User: The target is a bacterial catalase peroxidase, possibly just one domain of it: MIWQDPVPAVDYKLVDKEDINRLKSKVLNSGLTTAELVRTAWASASTFRGTDMRGGANGARIRLAPQKDWPANDPNELAKVLKILGDIQNDFNNAQTEGKKISLADLIVLGGSVAIEQAAKNSGYTIQVPFVPGRTDATQAMTDVSSFEVLQPAADGFRNYFDKSNQKSPPEMLVDKASLLKLTVPEMTVLVGGMRVLNANSGQTPYGVFTDKPGRLSNDFFTNLLDMSTDWRKSKELDGIYEGFDRKSGQLKWKATSVDLIFGANSELRAVAEFYATDDAKEKFVNDFVKTWVKVMNADRFDLKNEETRM

The starting design is a 73-residue minibinder: GKSLKDYLTEEYREILVRRMARRLGKKSPRLKREFLKLKKAGASDDALHRFYHRNIQDDPFRERSEEHEGLFD

A model of the two together, with the target as the first chain:
Amino acid sequence: MIWQDPVPAVDYKLVDKEDINRLKSKVLNSGLTTAELVRTAWASASTFRGTDMRGGANGARIRLAPQKDWPANDPNELAKVLKILGDIQNDFNNAQTEGKKISLADLIVLGGSVAIEQAAKNSGYTIQVPFVPGRTDATQAMTDVSSFEVLQPAADGFRNYFDKSNQKSPPEMLVDKASLLKLTVPEMTVLVGGMRVLNANSGQTPYGVFTDKPGRLSNDFFTNLLDMSTDWRKSKELDGIYEGFDRKSGQLKWKATSVDLIFGANSELRAVAEFYATDDAKEKFVNDFVKTWVKVMNADRFDLKNEETRM
Amino acid sequence: GKSLKDYLTEEYREILVRRMARRLGKKSPRLKREFLKLKKAGASDDALHRFYHRNIQDDPFRERSEEHEGLFD
């Protein structure tokens, strides 16, 4: 039997496609950026652990103690994003006359979905990110702080977050995180590359953001990682940071962590990075990123049966 | 999980070989021809990788690749 963190039952009518389209429009017009929406949705869903099935986006526990205060989640930004999404939720639910509602848990995921759709459109691809409502909002009373503190990420390479108290290296912690999320190595690779160009690092750090056009869902991370004109050196001033200089001019182009550089340095990961760096891989990258993103957003949705949600 | 080798499909391998050959050709058409002859003769992926790194000295990760072997062990 799979044990999951408890959430309230759905006891209201779920949003339909017209409602979802209206809510997407509200999110797009809210002033929230692609990066803010992607970071919040990732932070909510990526607590899922395939080992014990704890965590995940259902319950919106990202808004509750202890999760709302985790450094990886950037509490000040998170509070702003959740306030705006909460206002959209309240306005929508208060306008309903037939018992229809959207949970904040669902709206957080929908916000990430619309941000990714916009980012794909900005790179030339009109796509829909699958979204299936049915998450509910847990209460703090249902959320024991000490029991949930164990879900705190010591590292999250998808957000380029690393607590120096870790005994494993940042690339090793990335692989462990991908394993907990039940991701394959190509899935891990495509998510890192996409999260970087969407500017989704914890704390808004610039490391690994190998694009002059952040907010476009492009394969720029891979093409620029593998640029033969770049000479990578350890930073003299920032421990764990690398600086990429143009070999000919000496101009500083990029900054990176070891997580970013592992995709060029590890021979097995390099094969995947080379695949996504090709000029004819741009559309496949977008589609594979969306598919993998949805896999993470739905990791705790054991109530769904289609292939995109199966574990 | 599974090792990286379990997830690599023939598609990934073919793209990798094509990109290696293209980079070698930019250095020297002779190097590209030699690389492709090795592949046609059945050289292993490791042998092709070693040929590539011997001849592509400006690869930004040439010196670091061995330091990070075993990541998936």
């Amino acid at each position: 039997m799979i044990w999951q963190d408890p959430v309230p039952a759905v006891d209201y009518k779920l949003v339909d496609k017209e409602d979802i389209n209206r809510l997407k429009s509200k999110v797009l017009n809210s002033g929230l950026t692609t990066a803010e929406l992607v970071r919040t949705a990732w932070a909510s869903a990526s607590t899922f652990r395939g080992t014990d099935m704890r965590g995940g986006a259902n319950g919106a526990r990202i808004r509750l103690a202890p999760q709302k205060d985790w450094p990886a989640n950037d509490p000040n930004e998170l509070a702003k994003v959740l306030k705006i999404l909460g206002d959209i939720q309240n306005d929508f639910n208060n306008a309903q006359t037939e018992g229809k509602k959207i949970s904040l848990a669902d709206l957080i995921v929908l916000g990430g979905s619309v941000a990714i759709e916009q980012a794909a459109k900005n790179s030339g691809y009109t796509i829909q990110v699958p979204f299936v409502p049915g998450r509910t909002d847990a209460t703090q009373a249902m959320t024991d702080v000490s029991s949930f503190e164990v879900l705190q990420p010591a590292a999250d390479g998808f957000r380029n977050y690393f607590d120096k108290s870790n005994q494993k290296s940042p690339p090793e912690m990335l692989v462990d995180k991908a394993s907990l999320l039940k991701l394959t190595v190509p899935e891990m690779t495509v998510l890192v590359g996409g999260m970087r160009v969407l500017n989704a690092n914890s704390g808004q750090t610039p490391y690994g953001v190998f694009t002059d056009k952040p907010g476009r869902l492009s394969n720029d991370f891979f093409t620029n990682l593998l640029d033969m004109s770049t000479d990578w050196r350890k930073s003299k001033e920032l421990d764990g940071i690398y600086e990429g200089f143009d070999r000919k001019s000496g101009q500083l182009k990029w900054k990176a962590t070891s997580v970013d550089l592992i995709f060029g340095a590890n021979s097995e990961l390099r094969a995947v990075a080379e695949f996504y760096a090709t000029d004819d891989a741009k559309e496949k990258f977008v589609n594979d990123f969306v598919k993998t993103w949805v896999k993470v957003m739905n990791a705790d949705r054991f109530d769904l049966k289609n292939e995109e949600t199966r574990m | 999980g599974k090792s990286l080798k379990d997830y690599l499909t023939e598609e990934y391998r073919e793209i990798l070989v094509r990109r290696m050959a293209r980079r070698l050709g930019k250095k020297s058409p002779r190097l590209k021809r030699e690389f492709l002859k090795l592949k046609k003769a059945g050289a292993s992926d490791d042998a092709l990788h070693r040929f590539y790194h011997r001849n592509i000295q400006d690869d930004p990760f040439r010196e670091r690749s061995e330091e990070h072997e075993g990541l998936f062990d």

Where does it sit?

Expert: It lies across a mostly helical surface. Binder helix 1 runs along target A271, E274 and F275, helix 4 meets target W232, L261 and A265, and the tail reaches target V175 and V185. The structures are models, and every effect on binding is a computed judgment of the interface, with nothing measured.

User: What does F72L do in the binder's tail?

Expert: It is predicted to strengthen binding. F72 rests against target V175, V185 and L269. Leucine keeps that company and adds E268, although binder E69 loses its hydrogen bond to target S267. A smaller, branched side chain may fit this nonpolar patch more comfortably. This variant becomes the incumbent, the design to beat.

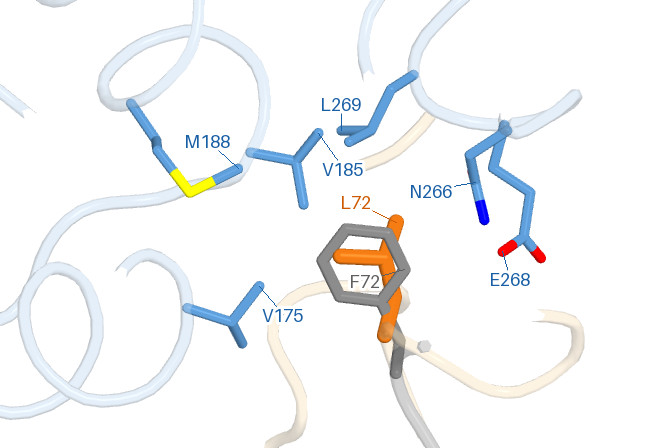
F72L beside target V175, V185, E268 and L269, with the old side chain gray, the new one orange and target residues blue. In every panel, a dashed line is a polar contact in that particular model; the text counts only contacts that most of the models share.

User: And D59N, in the loop before helix 4?

Expert: Predicted affinity decreases sharply. D59 touches target M228 and forms a salt bridge with R270, whereas the variant has no reliable placement. Asparagine is similar in shape but neutral, so the charge probably matters at this stage.

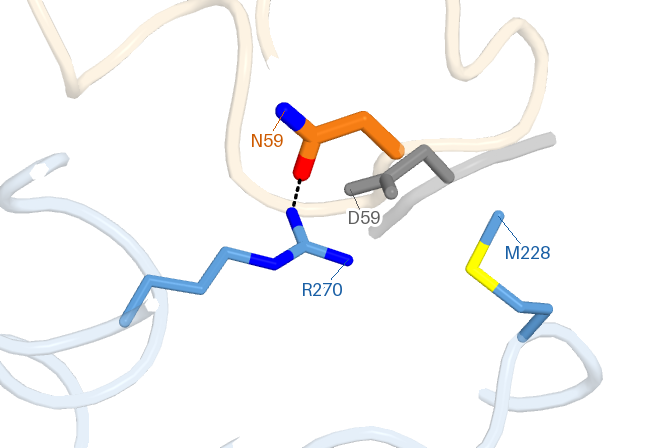
D59N with target M228 and R270.

User: What about L8F, near the N-terminus?

Expert: It comes out far behind in the prediction. L8 sits in a loop against target V185 and E268, and with phenylalanine the binder cannot be docked with confidence. The rigid ring may need more room than is available.

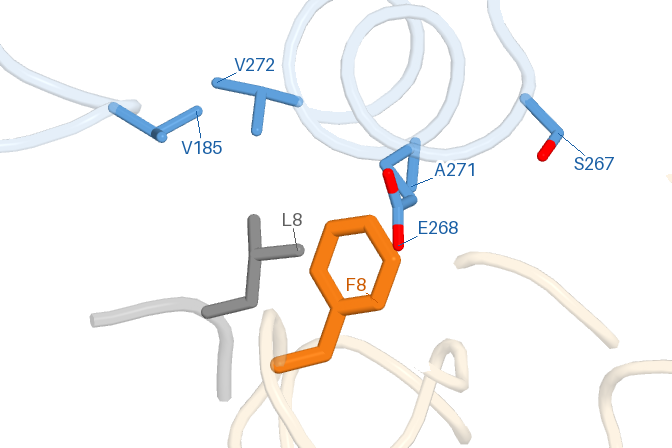
L8F laid onto the earlier design's pose, near target V185, E268 and V272.

User: How does Y52N in helix 3 fare?

Expert: The calculation disfavors it. Y52 only grazes target M228 and R270, and asparagine makes no lasting contact. Binder E11 also loses target F275, and R19 no longer nestles against target E274. The tyrosine may therefore help hold helix 1 in position.

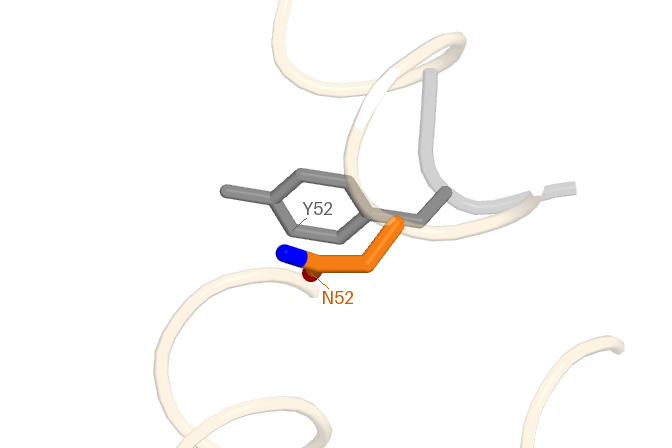
Y52N with the old binder laid onto the new pose and no target residue near enough to draw.

User: What happens with F61W in helix 4?

Expert: This variant is predicted to bind much more weakly. F61 occupies a pocket made of target L225, W232, L261, G264 and A265. Tryptophan leaves the binding mode uncertain, plausibly because its double ring overfills that space.

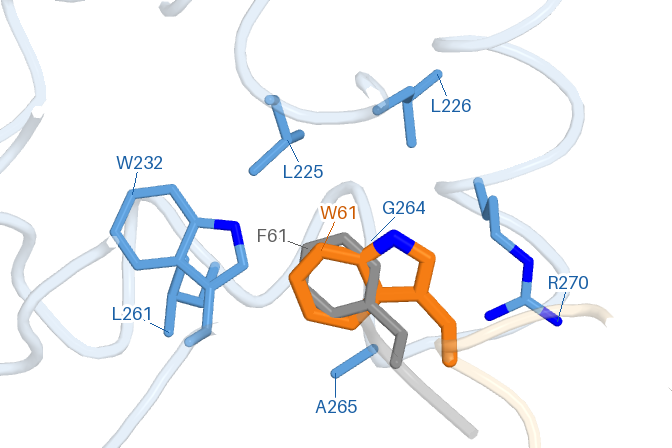
F61W among target L225, W232, L261, G264 and A265.

User: And Y12L in helix 1?

Expert: It is predicted to weaken binding greatly. Y12 lies against target P186, V272 and F275, while the leucine variant yields no trustworthy pose. Being hydrophobic is apparently not enough here, but without a pose the cause stays open.

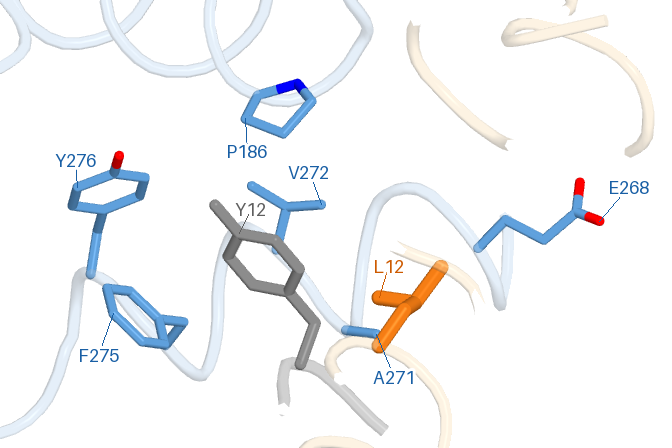
Y12L laid onto the earlier design's pose, near target P186, V272 and F275.

User: What does L16I do, a turn further along?

Expert: Predicted affinity decreases. Isoleucine retains leucine's contacts with target A271 and E274 and adds R270. Binder Y7 gains target P186, but K5 loses its salt bridge to target E268. The local contacts do not explain the decline; branching close to the backbone may suit the helix less well.

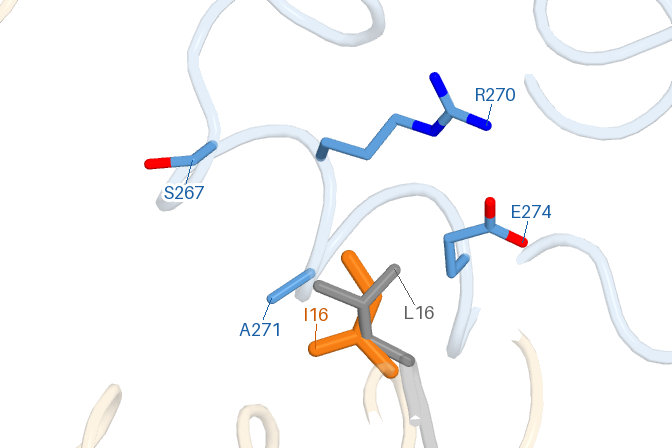
L16I with target R270, A271 and E274.

User: How about F61I?

Expert: It comes out behind in the prediction. Isoleucine still touches target W232, G264 and A265 but no longer reaches L225 or L261. The binder shifts, making new contacts through Y7, Y12 and R23 while losing the K5 salt bridge. Together with F61W, this suggests a pocket sized for phenylalanine.

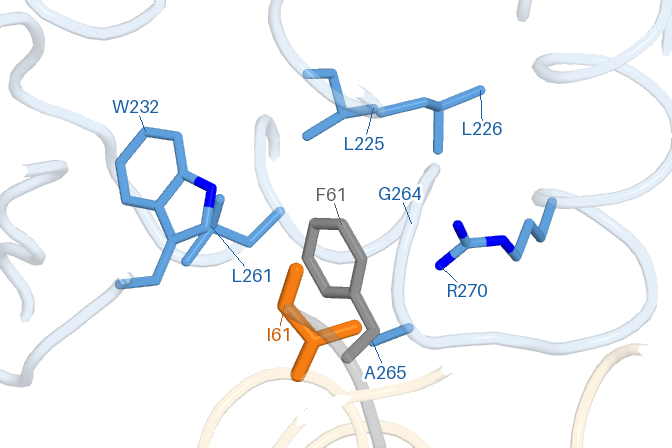
F61I among target L225, W232, L261, G264 and A265.

User: What is the effect of R19M in helix 1?

Expert: The variant is predicted to bind more weakly. R19 lies along target E274, A277 and T278 and forms a salt bridge with E274. Methionine still touches E274 and T278 but cannot pair charges, which is the likely cost. Contacts near the binder's N-terminus also rearrange.

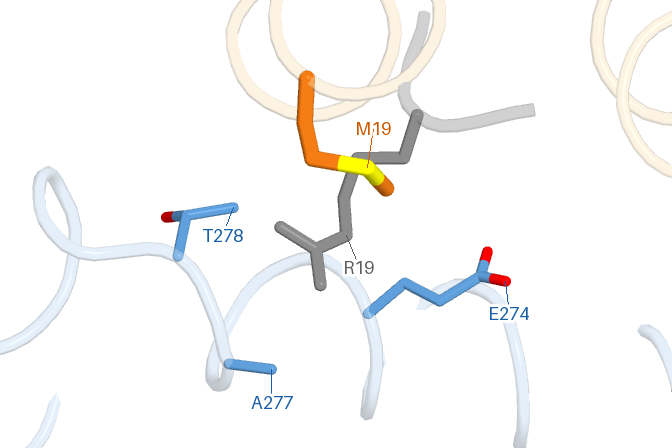
R19M with target E274, A277 and T278.

User: And Y12E?

Expert: Predicted affinity increases substantially, and this is the new incumbent. Glutamate gives up target P186 and V272, keeps F275 and forms a salt bridge with K284. Binder Y7 moves from target T184 onto P186, E268 and V272, while K5 lets go of E268. Y7 thus covers the surface that Y12 vacates, and the new charge pair, which leucine cannot offer, may favor this arrangement.

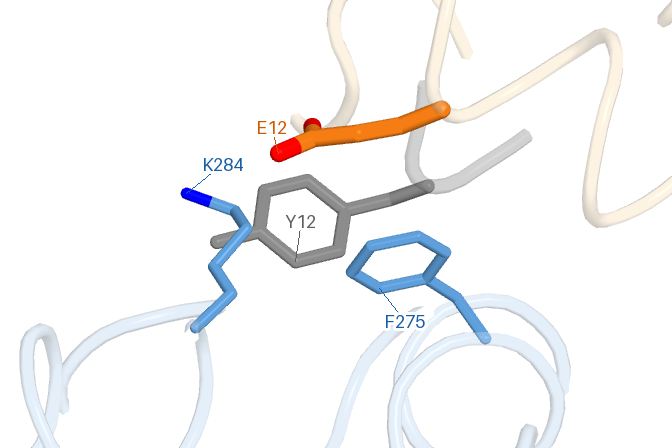
Y12E with the old binder laid onto the new pose, beside target F275 and K284.

User: What about R23M, further down helix 1?

Expert: It is strongly disfavored by the calculation. R23 touches target M228, hydrogen bonds to the backbone of L226 and forms a salt bridge with E274. Methionine holds no steady contact, and binder R19 and Y52 lose hydrogen bonds to target E274, though H49 gains one. Arginine's polar links seem to outweigh any repulsion from nearby target R270.

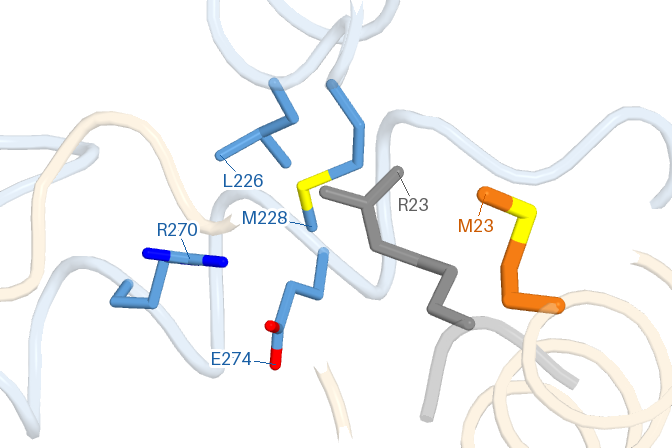
R23M with target L226, M228, R270 and E274.

User: How does R64M in helix 4 turn out?

Expert: It comes out ahead in the prediction and becomes the incumbent. R64 touches target S258 and Y242, hydrogen bonding to the latter. Methionine drops that bond but keeps both neighbors and extends to L261 and I262. A flexible, uncharged side chain probably suits this largely nonpolar surface better.

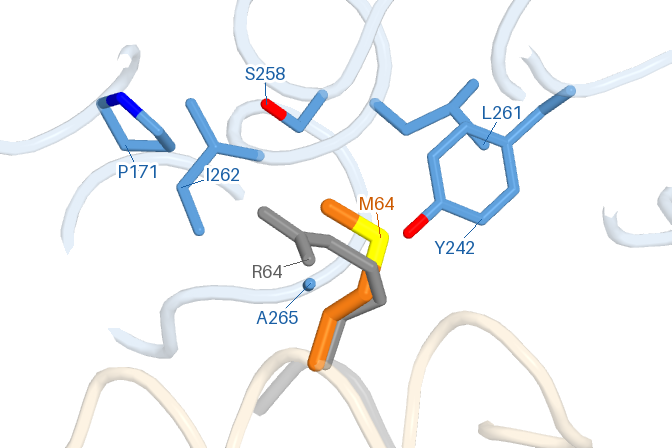
R64M with target Y242, S258, L261 and I262.

User: And R23S?

Expert: This edit is predicted to weaken binding severely. Serine keeps none of arginine's contacts with target L226, M228 and E274. Binder R19 also loses its salt bridge to E274, although D59 gains one with target R270. Since both a long nonpolar and a short polar replacement fall behind, the position seems to need reach and charge together.

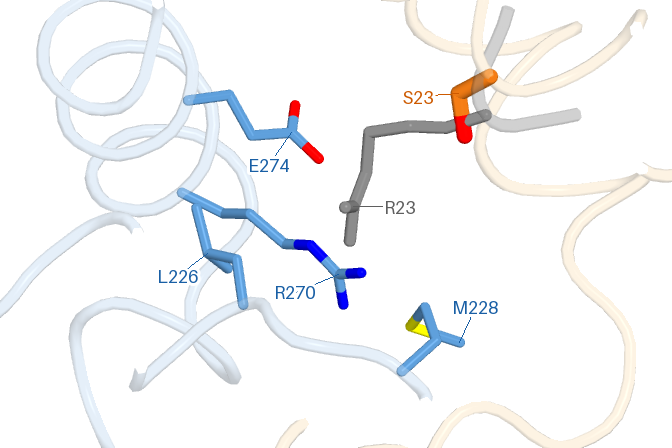
R23S with target L226, M228, R270 and E274.

User: What does I56V do in helix 3?

Expert: Predicted affinity is essentially unchanged, so the incumbent stays. I56 merely brushes target M228 and R270, and valine brushes only R270. Trimming such a marginal contact appears to cost little.

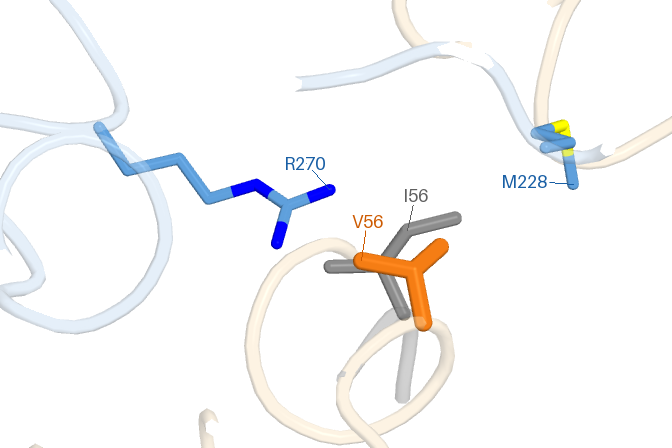
I56V near target M228 and R270.

User: What about M64Q?

Expert: It comes out about level in the prediction, and methionine is kept. Glutamine loses target S258 and I262, retains L261 and Y242, and restores the hydrogen bond to Y242. Binder P60 also gains target L261. These changes may offset each other, so the position need not be strictly hydrophobic.

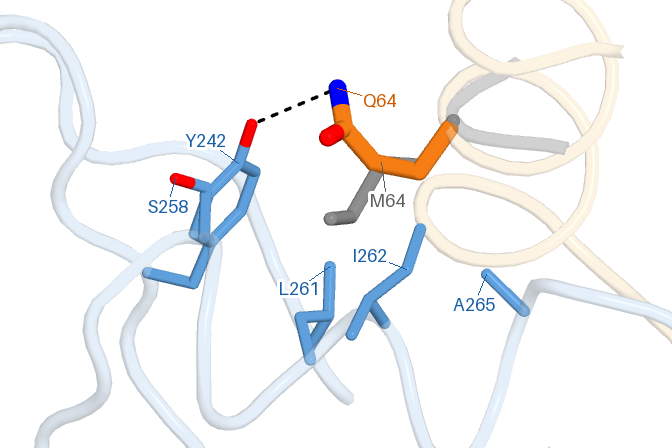
M64Q with target Y242, S258, L261 and I262.

User: And P60L, at the start of helix 4?

Expert: The calculation shows no clear preference, and proline stays. Leucine keeps proline's contacts with target W232 and Y242 and adds R233. Binder D58 gains a salt bridge to target R247 and M64 reaches A265, while L71 loses N266. The added contacts bring no net predicted benefit.

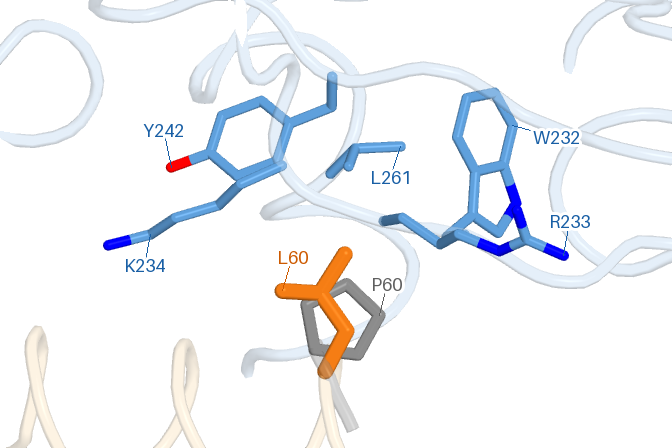
P60L with target W232, R233 and Y242.

User: How does M64W fare?

Expert: It is predicted to bind more weakly. Tryptophan keeps target S258, L261 and I262 but trades Y242 for A265. Although binder H68 gains a backbone hydrogen bond to target N266, P60 loses Y242 and F61 loses L225. The bulky ring may nudge its neighbors out of place.

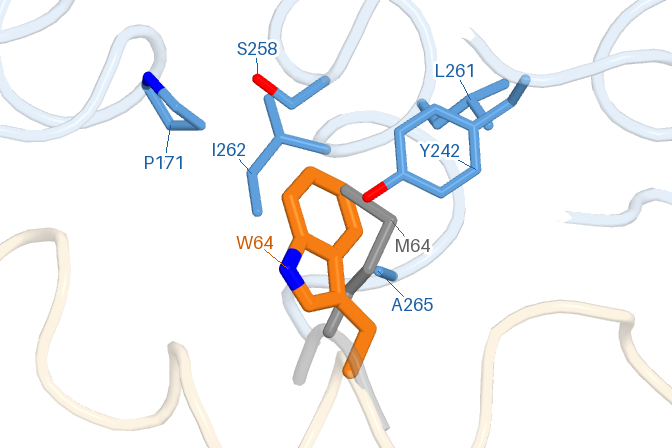
M64W with target Y242, S258, L261, I262 and A265.

User: Which design is best overall?

Expert: The one carrying F72L+Y12E+R64M. It comes out far ahead of the starting design in the prediction, with a confidently modelled interface.

Its sequence is: GKSLKDYLTEEEREILVRRMARRLGKKSPRLKREFLKLKKAGASDDALHRFYHRNIQDDPFREMSEEHEGLLD

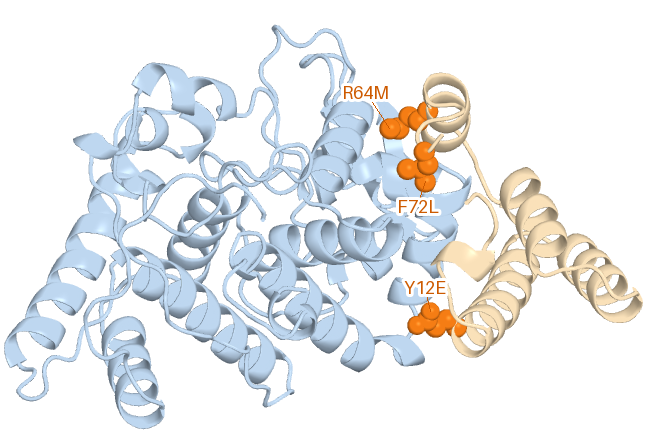
The whole final complex, with the target pale blue, the binder pale orange and the side chains that differ from the start as orange spheres.

User: So what does this target want from a binder?

Expert: Along helix 1, the predictions favor well-placed charges: glutamate at 12 for target K284, and arginines at 19 and 23 for target E274, with R23 also reaching the backbone of L226. Leucine is preferred at 8 and 16, and tyrosine at 52, which hydrogen bonds to target E274 in the final model. Aspartate is favored over asparagine at 59, though that comparison comes from an early design and its salt bridge is absent from the final model.

In helix 4 and the tail, the predictions favor side chains of matching size: phenylalanine at 61 in the pocket by target L225, W232 and L261, methionine or glutamine at 64 beside target Y242, and leucine at 72 against target V175, V185 and L269. Positions 56 and 60 tolerate the replacements tried.

The calculations argue against extra bulk at 8, 61 and 64, isoleucine at 16 or 61, leucine at 12, and removing the charges that face target E274.